Researcher: How can a small helical protein grip a surface where acidic and basic side chains mingle with polar loops, all competing with water for partners? The target is a DUF5069 domain-containing protein from Verrucomicrobiota, and the binder is a 76-residue minibinder.

Target: MDHYTYPKRLKAIWSDAVARYEAGHNTPANFFDAETVNELAEFGLNTMDVFDYAEDYVDGKDPDFETFLMICEARRDYFLTEQKGRLSNKRLDSSTLPAKTSEARGIVWLPRIIEKAKSKLRGELPSDTMYSCGGDRRFLKTNNIHAAEFLRVVWAYQEDYEKIYDWVEARSSAER

Starting binder: MEYELTPEIREYLDRMRRKFSERYGDDDPEIREIKRRFFDAMEREFRSGRPQNIAEAREYFREAEREVRAYIDARR

Modeller: Every structure and outcome here is computed, with nothing measured. Each mutant is compared with the template, meaning the best design so far.

Researcher: Do Tyr12→Asn and Arg58→Lys together make the binder weaker?

Modeller: Yes, far weaker by prediction, with no reliable placement. Tyr12, in the first helix, only grazes target Asn26. Arg58, in the third, lies against target Tyr21 and forms a salt bridge with Asp59. Lysine keeps the charge without the flat guanidinium group, but either substitution could be responsible.

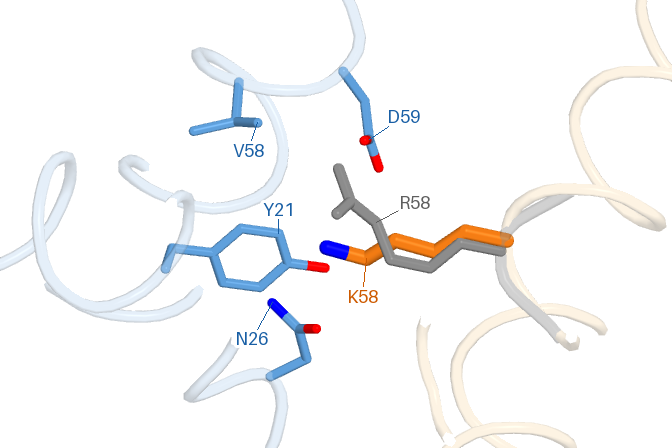
Arg58→Lys overlaid on the earlier pose near target Tyr21 and Asp59, with the old side chain gray, the new orange and target residues blue. These views use one predicted model apiece and draw its polar contacts as dashes; the description keeps to bonds found in a majority of the models.

Researcher: Would Tyr12→Trp be worth keeping?

Modeller: No, predicted binding declines. The larger ring rests against target Asn26, which tyrosine hardly reaches, so the contacts don't explain the loss.

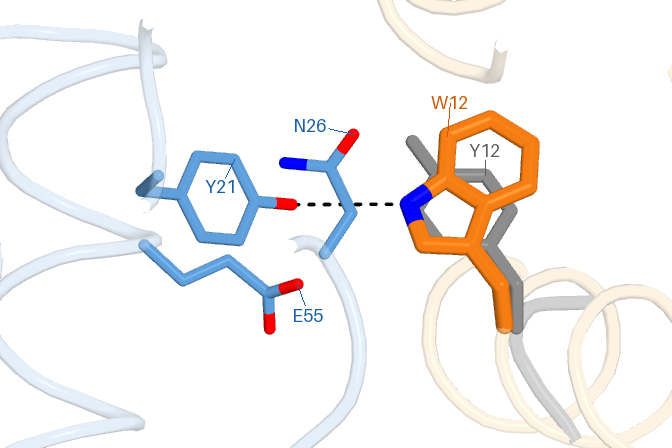
Tyr12→Trp beside target Tyr21, Asn26 and Glu55.

Researcher: Is binding preserved, improved or reduced following Arg15→Met?

Modeller: Sharply reduced in the prediction, with no convincing pose. Arg15, in the first helix, hydrogen-bonds to the target's Asn26 backbone, lies against Phe51 and pairs with Glu55. Methionine offers length but neither charge nor hydrogen-bond donors, which probably matter here.

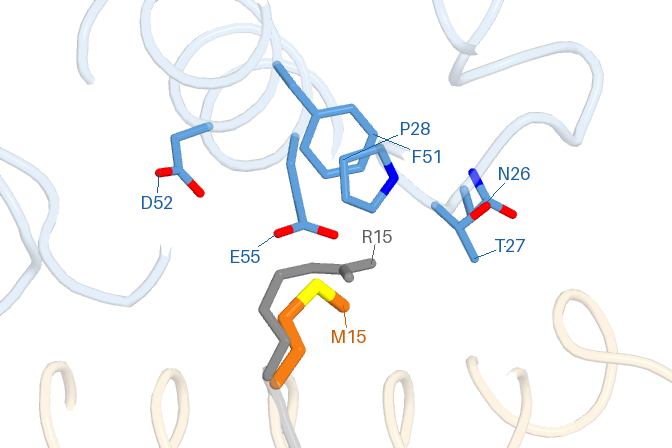
Arg15→Met overlaid on the earlier pose near target Asn26, Phe51 and Glu55.

Researcher: I wonder whether Glu22→Asp weakens binding.

Modeller: It is predicted to be stronger, in fact, and becomes the template. This first-helix position still touches target Cys133 and hydrogen-bonds to Gly135, backbone to backbone. It gives up a backbone hydrogen bond to Arg138 and gains a salt bridge with Lys100, so the shorter side chain may place its charge better.

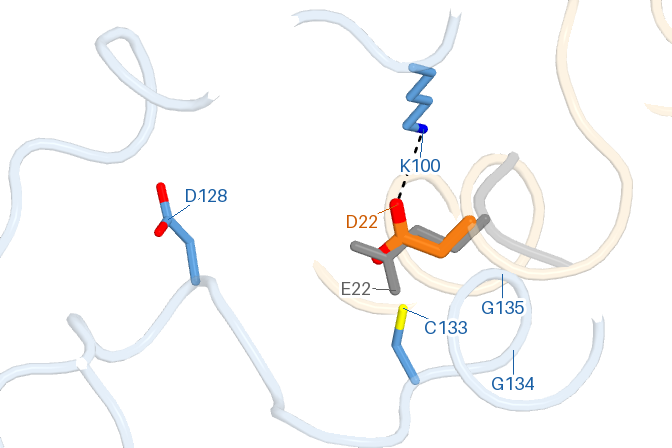
Glu22→Asp among target Lys100, Cys133 and Gly135.

Researcher: If Asp22→Glu and Ala55→Val were adopted, would they be worth keeping?

Modeller: No, predicted binding falls steeply. Glutamate pairs with target Lys100 and Arg112, while valine, in the third helix, meets target Gly24. Those contacts don't account for the drop, and they show that reaching Lys100 is not unique to aspartate.

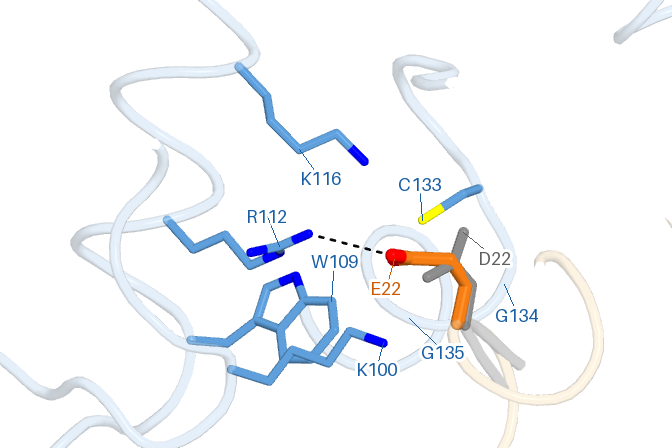
Asp22→Glu near target Lys100, Arg112 and Cys133.

Researcher: Does Glu11→Ile preserve, improve or reduce binding?

Modeller: It greatly reduces modelled binding. Glu11, in the first helix, rests on target Pro28. Isoleucine makes no lasting contact, and binder Arg15 loses its packing against target Glu55. A nonpolar side chain might seem suited to proline, but this one may have the wrong shape.

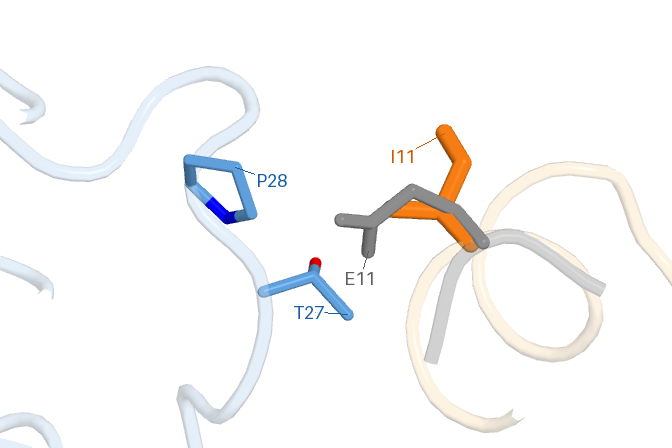
Glu11→Ile beside target Thr27 and Pro28.

Researcher: Does Ala55→Val alone make a weaker binder?

Modeller: Not weaker, just about equivalent by prediction, so the template stays. Valine settles against target Gly24, which alanine only brushes, to no evident benefit. That points to Glu22, or the combination, for the earlier pair's decline.

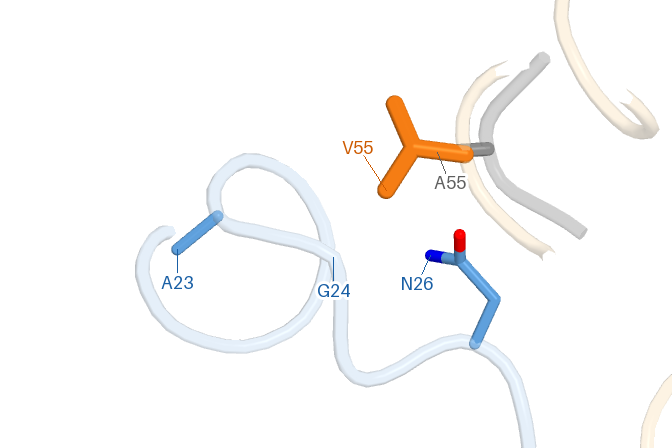
Ala55→Val near target Gly24 and Asn26.

Researcher: Would Glu11→Gln be worth adopting?

Modeller: No, binding is expected to decline, though less than with isoleucine. Glutamine is nearly glutamate's shape yet also loses target Pro28. Both replacements are neutral, so the charge may matter, although no salt bridge appears there.

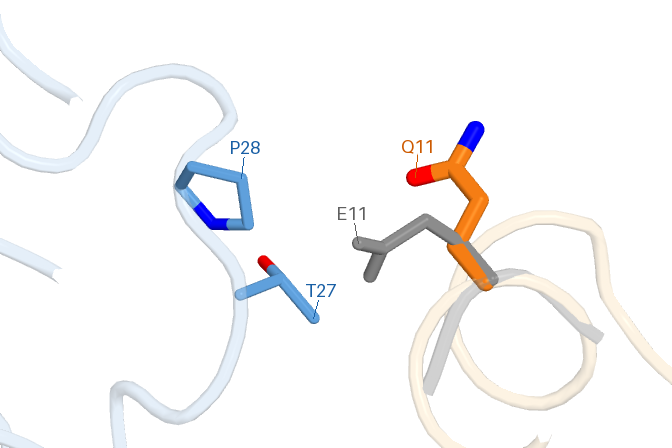
Glu11→Gln beside target Thr27 and Pro28.

Researcher: Is binding preserved, improved or reduced after Arg18→Glu with Phe61→Arg?

Modeller: Heavily reduced by prediction, leaving no dependable pose. Arg18, in the first helix, lies against target Asp128, which could repel glutamate. Phe61, in the third, scarcely meets target Asp59, but replacing it might disturb the binder's own packing. The effects can't be separated.

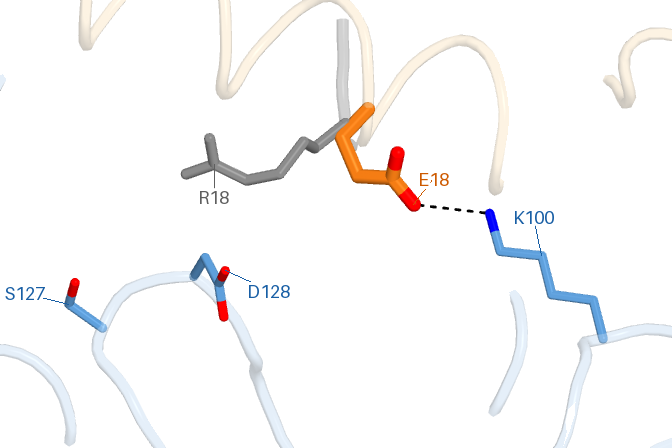
Arg18→Glu near target Lys100 and Asp128.

Researcher: Might Arg15→Glu with Tyr24→Phe weaken the binder?

Modeller: Yes, predicted binding is much weaker and the pose uncertain. Binder Tyr24 only skims target Arg138, whereas Glu15 would put an acid beside target Glu55. That fits the methionine result, though the lost tyrosine hydroxyl may contribute.

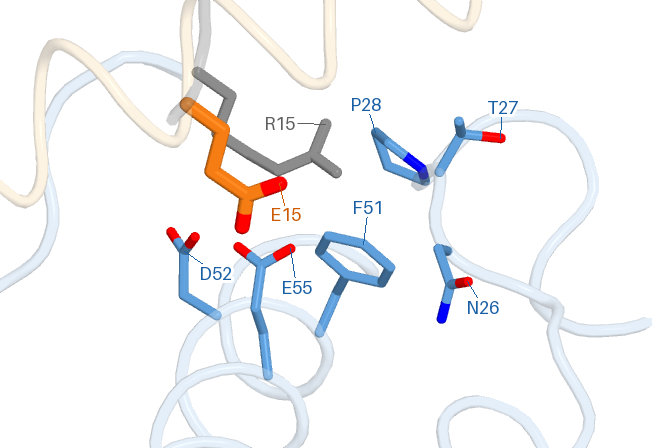
Arg15→Glu overlaid on the earlier pose near target Asn26, Asp52 and Glu55.

Researcher: Would Met16→Gln and Arg23→Glu be worth keeping?

Modeller: Yes, predicted binding improves, and both enter the template. In the first helix, Gln16 hydrogen-bonds to target Glu55, which methionine merely touches. Glu23 retains the backbone hydrogen bond to target Arg138 and removes a positive charge close to Arg137. Binder Asp26 also gains a salt bridge with target Lys100. Either substitution could supply the benefit.

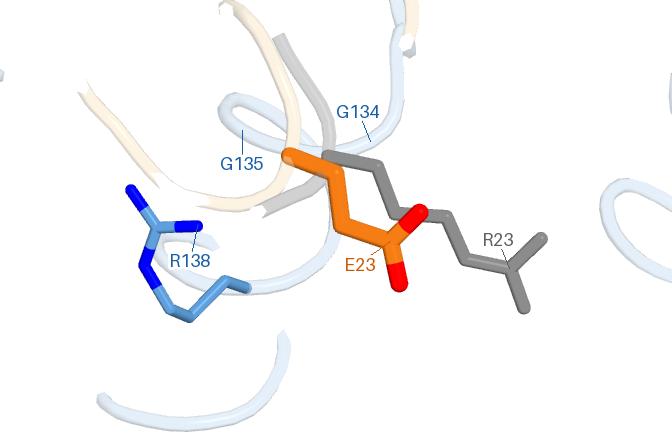
Arg23→Glu near target Gly135 and Arg138.

Researcher: Do Lys19→Ser and Asp27→Lys preserve, improve or reduce binding?

Modeller: They reduce predicted binding severely, and no trustworthy pose emerges. Lys19, in the first helix, pairs with target Asp52, Glu55 and Asp56, which short, neutral serine cannot do. Binder Asp27 sits in a loop against target Thr101, and its charge reversal could also hurt.

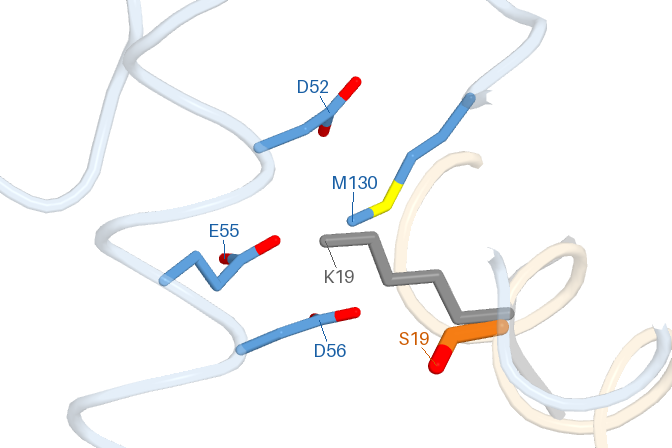
Lys19→Ser overlaid on the earlier pose near target Asp52, Glu55 and Asp56.

Researcher: Is the binder weaker with Glu11→Phe and Asp26→Pro?

Modeller: Yes, much weaker in the model. Phenylalanine covers target Thr27 and Pro28, but proline removes the binder loop's salt bridge to target Lys100. Binder Arg15 also loses its hydrogen bond to the target's Asn26 backbone. Neither substitution can be singled out.

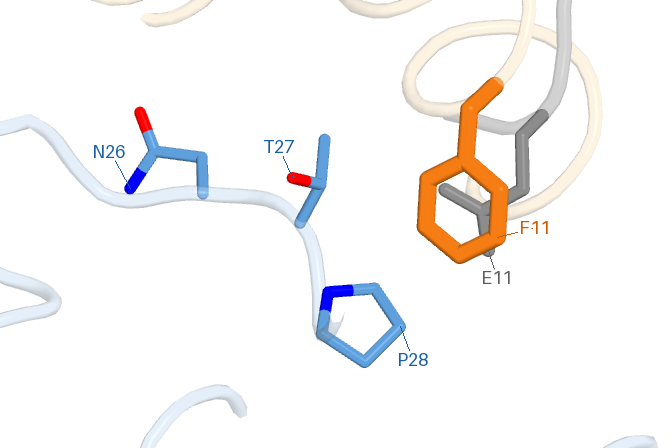
Glu11→Phe beside target Thr27 and Pro28.

Researcher: Are Asp22→Glu and Asn53→Ser worth adopting?

Modeller: No, computed binding declines. Binder position 53, in a loop, stays clear of the target with either side chain. Glu22 again adds a salt bridge to target Arg112, yet the result is consistent with the earlier preference for aspartate.

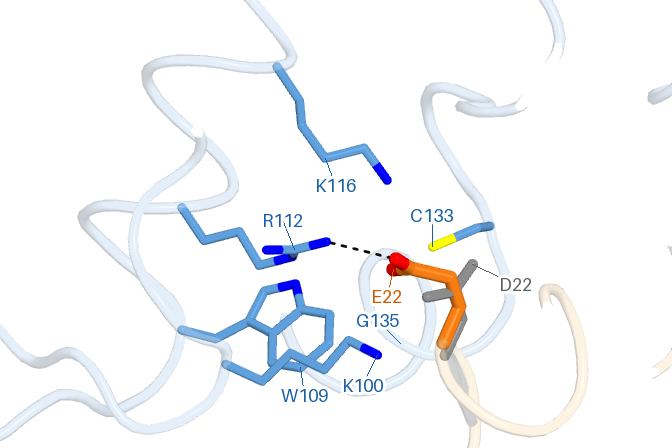
Asp22→Glu near target Lys100, Arg112 and Gly135.

Researcher: Is binding preserved, improved or reduced following Glu23→Asp?

Modeller: Greatly reduced, by prediction. The charge and the backbone hydrogen bond to target Arg138 remain, but binder Arg15 and Ala55 lose their packing on target Glu55 and Gly24, respectively. Aspartate is less favorable in helices and may shift the binder, though the local contacts reveal no cause.

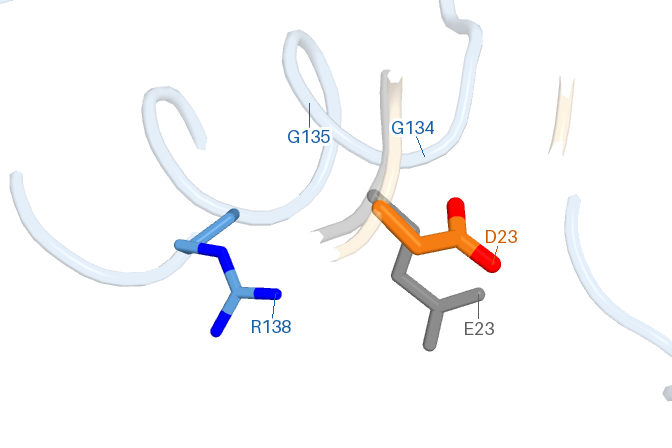
Glu23→Asp near target Gly135 and Arg138.

Researcher: Could you tell me whether Arg58→Leu weakens binding?

Modeller: Yes, by a large predicted margin. Arginine lies against target Tyr21 and Asn26 and pairs with Asp59, while leucine only grazes Tyr21. Reach and charge both seem useful, and the lysine mutant, though it carries another substitution, leaves open a need for arginine itself.

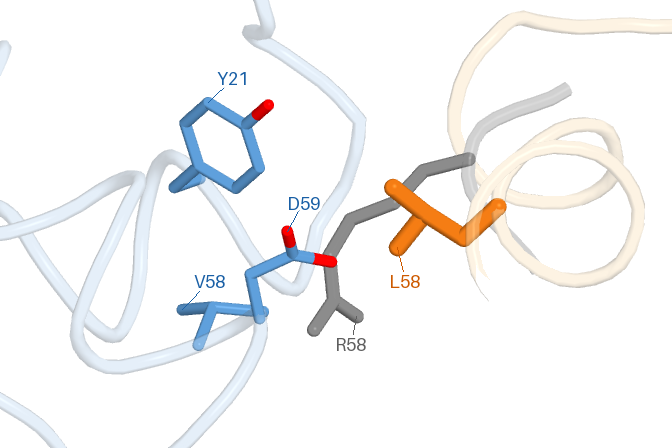
Arg58→Leu, with the old binder overlaid on the new pose, near target Tyr21 and Asp59.

Researcher: If Arg62→Glu were adopted, would it be worth keeping?

Modeller: No, modelled binding drops sharply. Arg62, in the third helix, forms a salt bridge with target Asp59 and hydrogen-bonds to its backbone. Glutamate instead sets acid against acid, and the likely repulsion may explain why binder Arg15 also loses its hold on target Asn26.

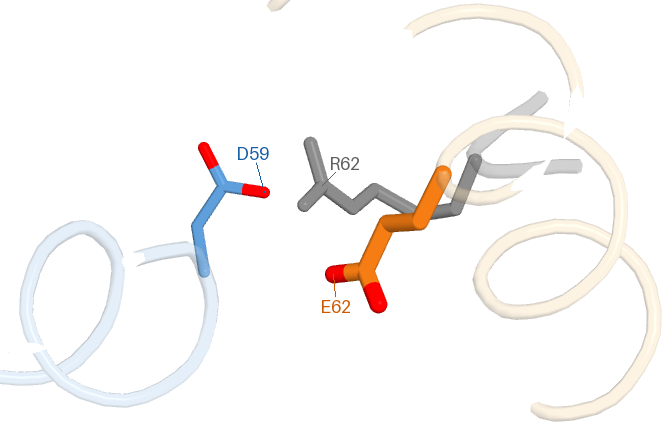
Arg62→Glu beside target Asp59.

Researcher: Do Arg18→His and Asp22→Phe preserve, improve or reduce binding?

Modeller: Predicted binding is far lower, with no settled pose. Histidine is shorter than arginine and mostly uncharged beside target Asp128, while phenylalanine replaces the partner of target Lys100 with a bulky ring. Either could be costly.

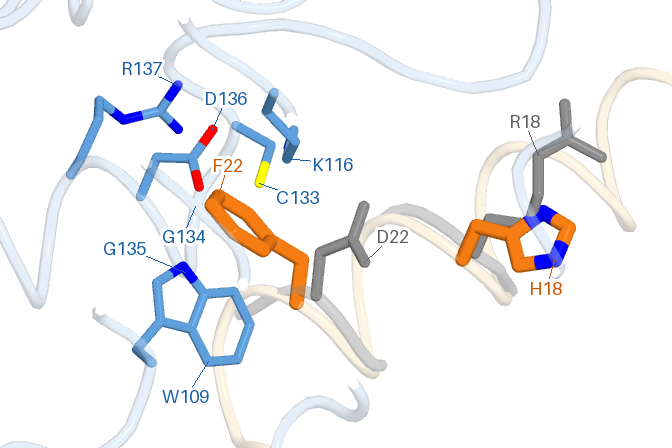
Asp22→Phe and Arg18→His overlaid on the earlier pose, with target Trp109, Cys133 and Gly135.

Researcher: Which design comes out best overall?

Modeller: The template carrying Met16→Gln, Glu22→Asp and Arg23→Glu. Its predicted binding is far better than the starting binder's, and its interface is modelled with confidence.

Final binder: MEYELTPEIREYLDRQRRKFSDEYGDDDPEIREIKRRFFDAMEREFRSGRPQNIAEAREYFREAEREVRAYIDARR

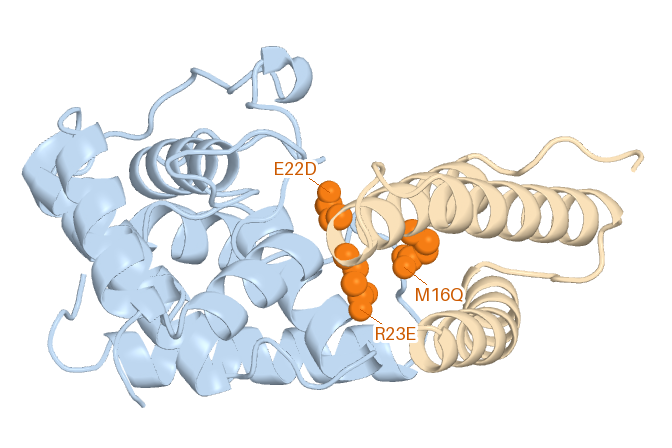
The final complex, with the target pale blue, the binder pale orange and side chains that differ from the start as orange spheres.

Researcher: What does this target want from a binder?

Modeller: The predictions favor well-placed, complementary charges. Binder Arg15 and Lys19 face the acidic patch around target Glu55, where Gln16 adds a hydrogen bond. Arg58 and Arg62 meet target Asp59, and Arg18 meets Asp128. On the target's basic side, binder Asp22 and Asp26 pair with Lys100, and Glu23 sits by Arg138. The evidence for positions 16, 18, 19 and 26 comes only from paired substitutions.

Length matters too: the predictions prefer aspartate at binder position 22 but glutamate at 23, and they favor keeping Glu11 against target Pro28. They argue against neutralizing or reversing the arginines that meet the target's acids, and against adding bulk just to gain contact, which brings no predicted benefit at binder positions 12 or 55.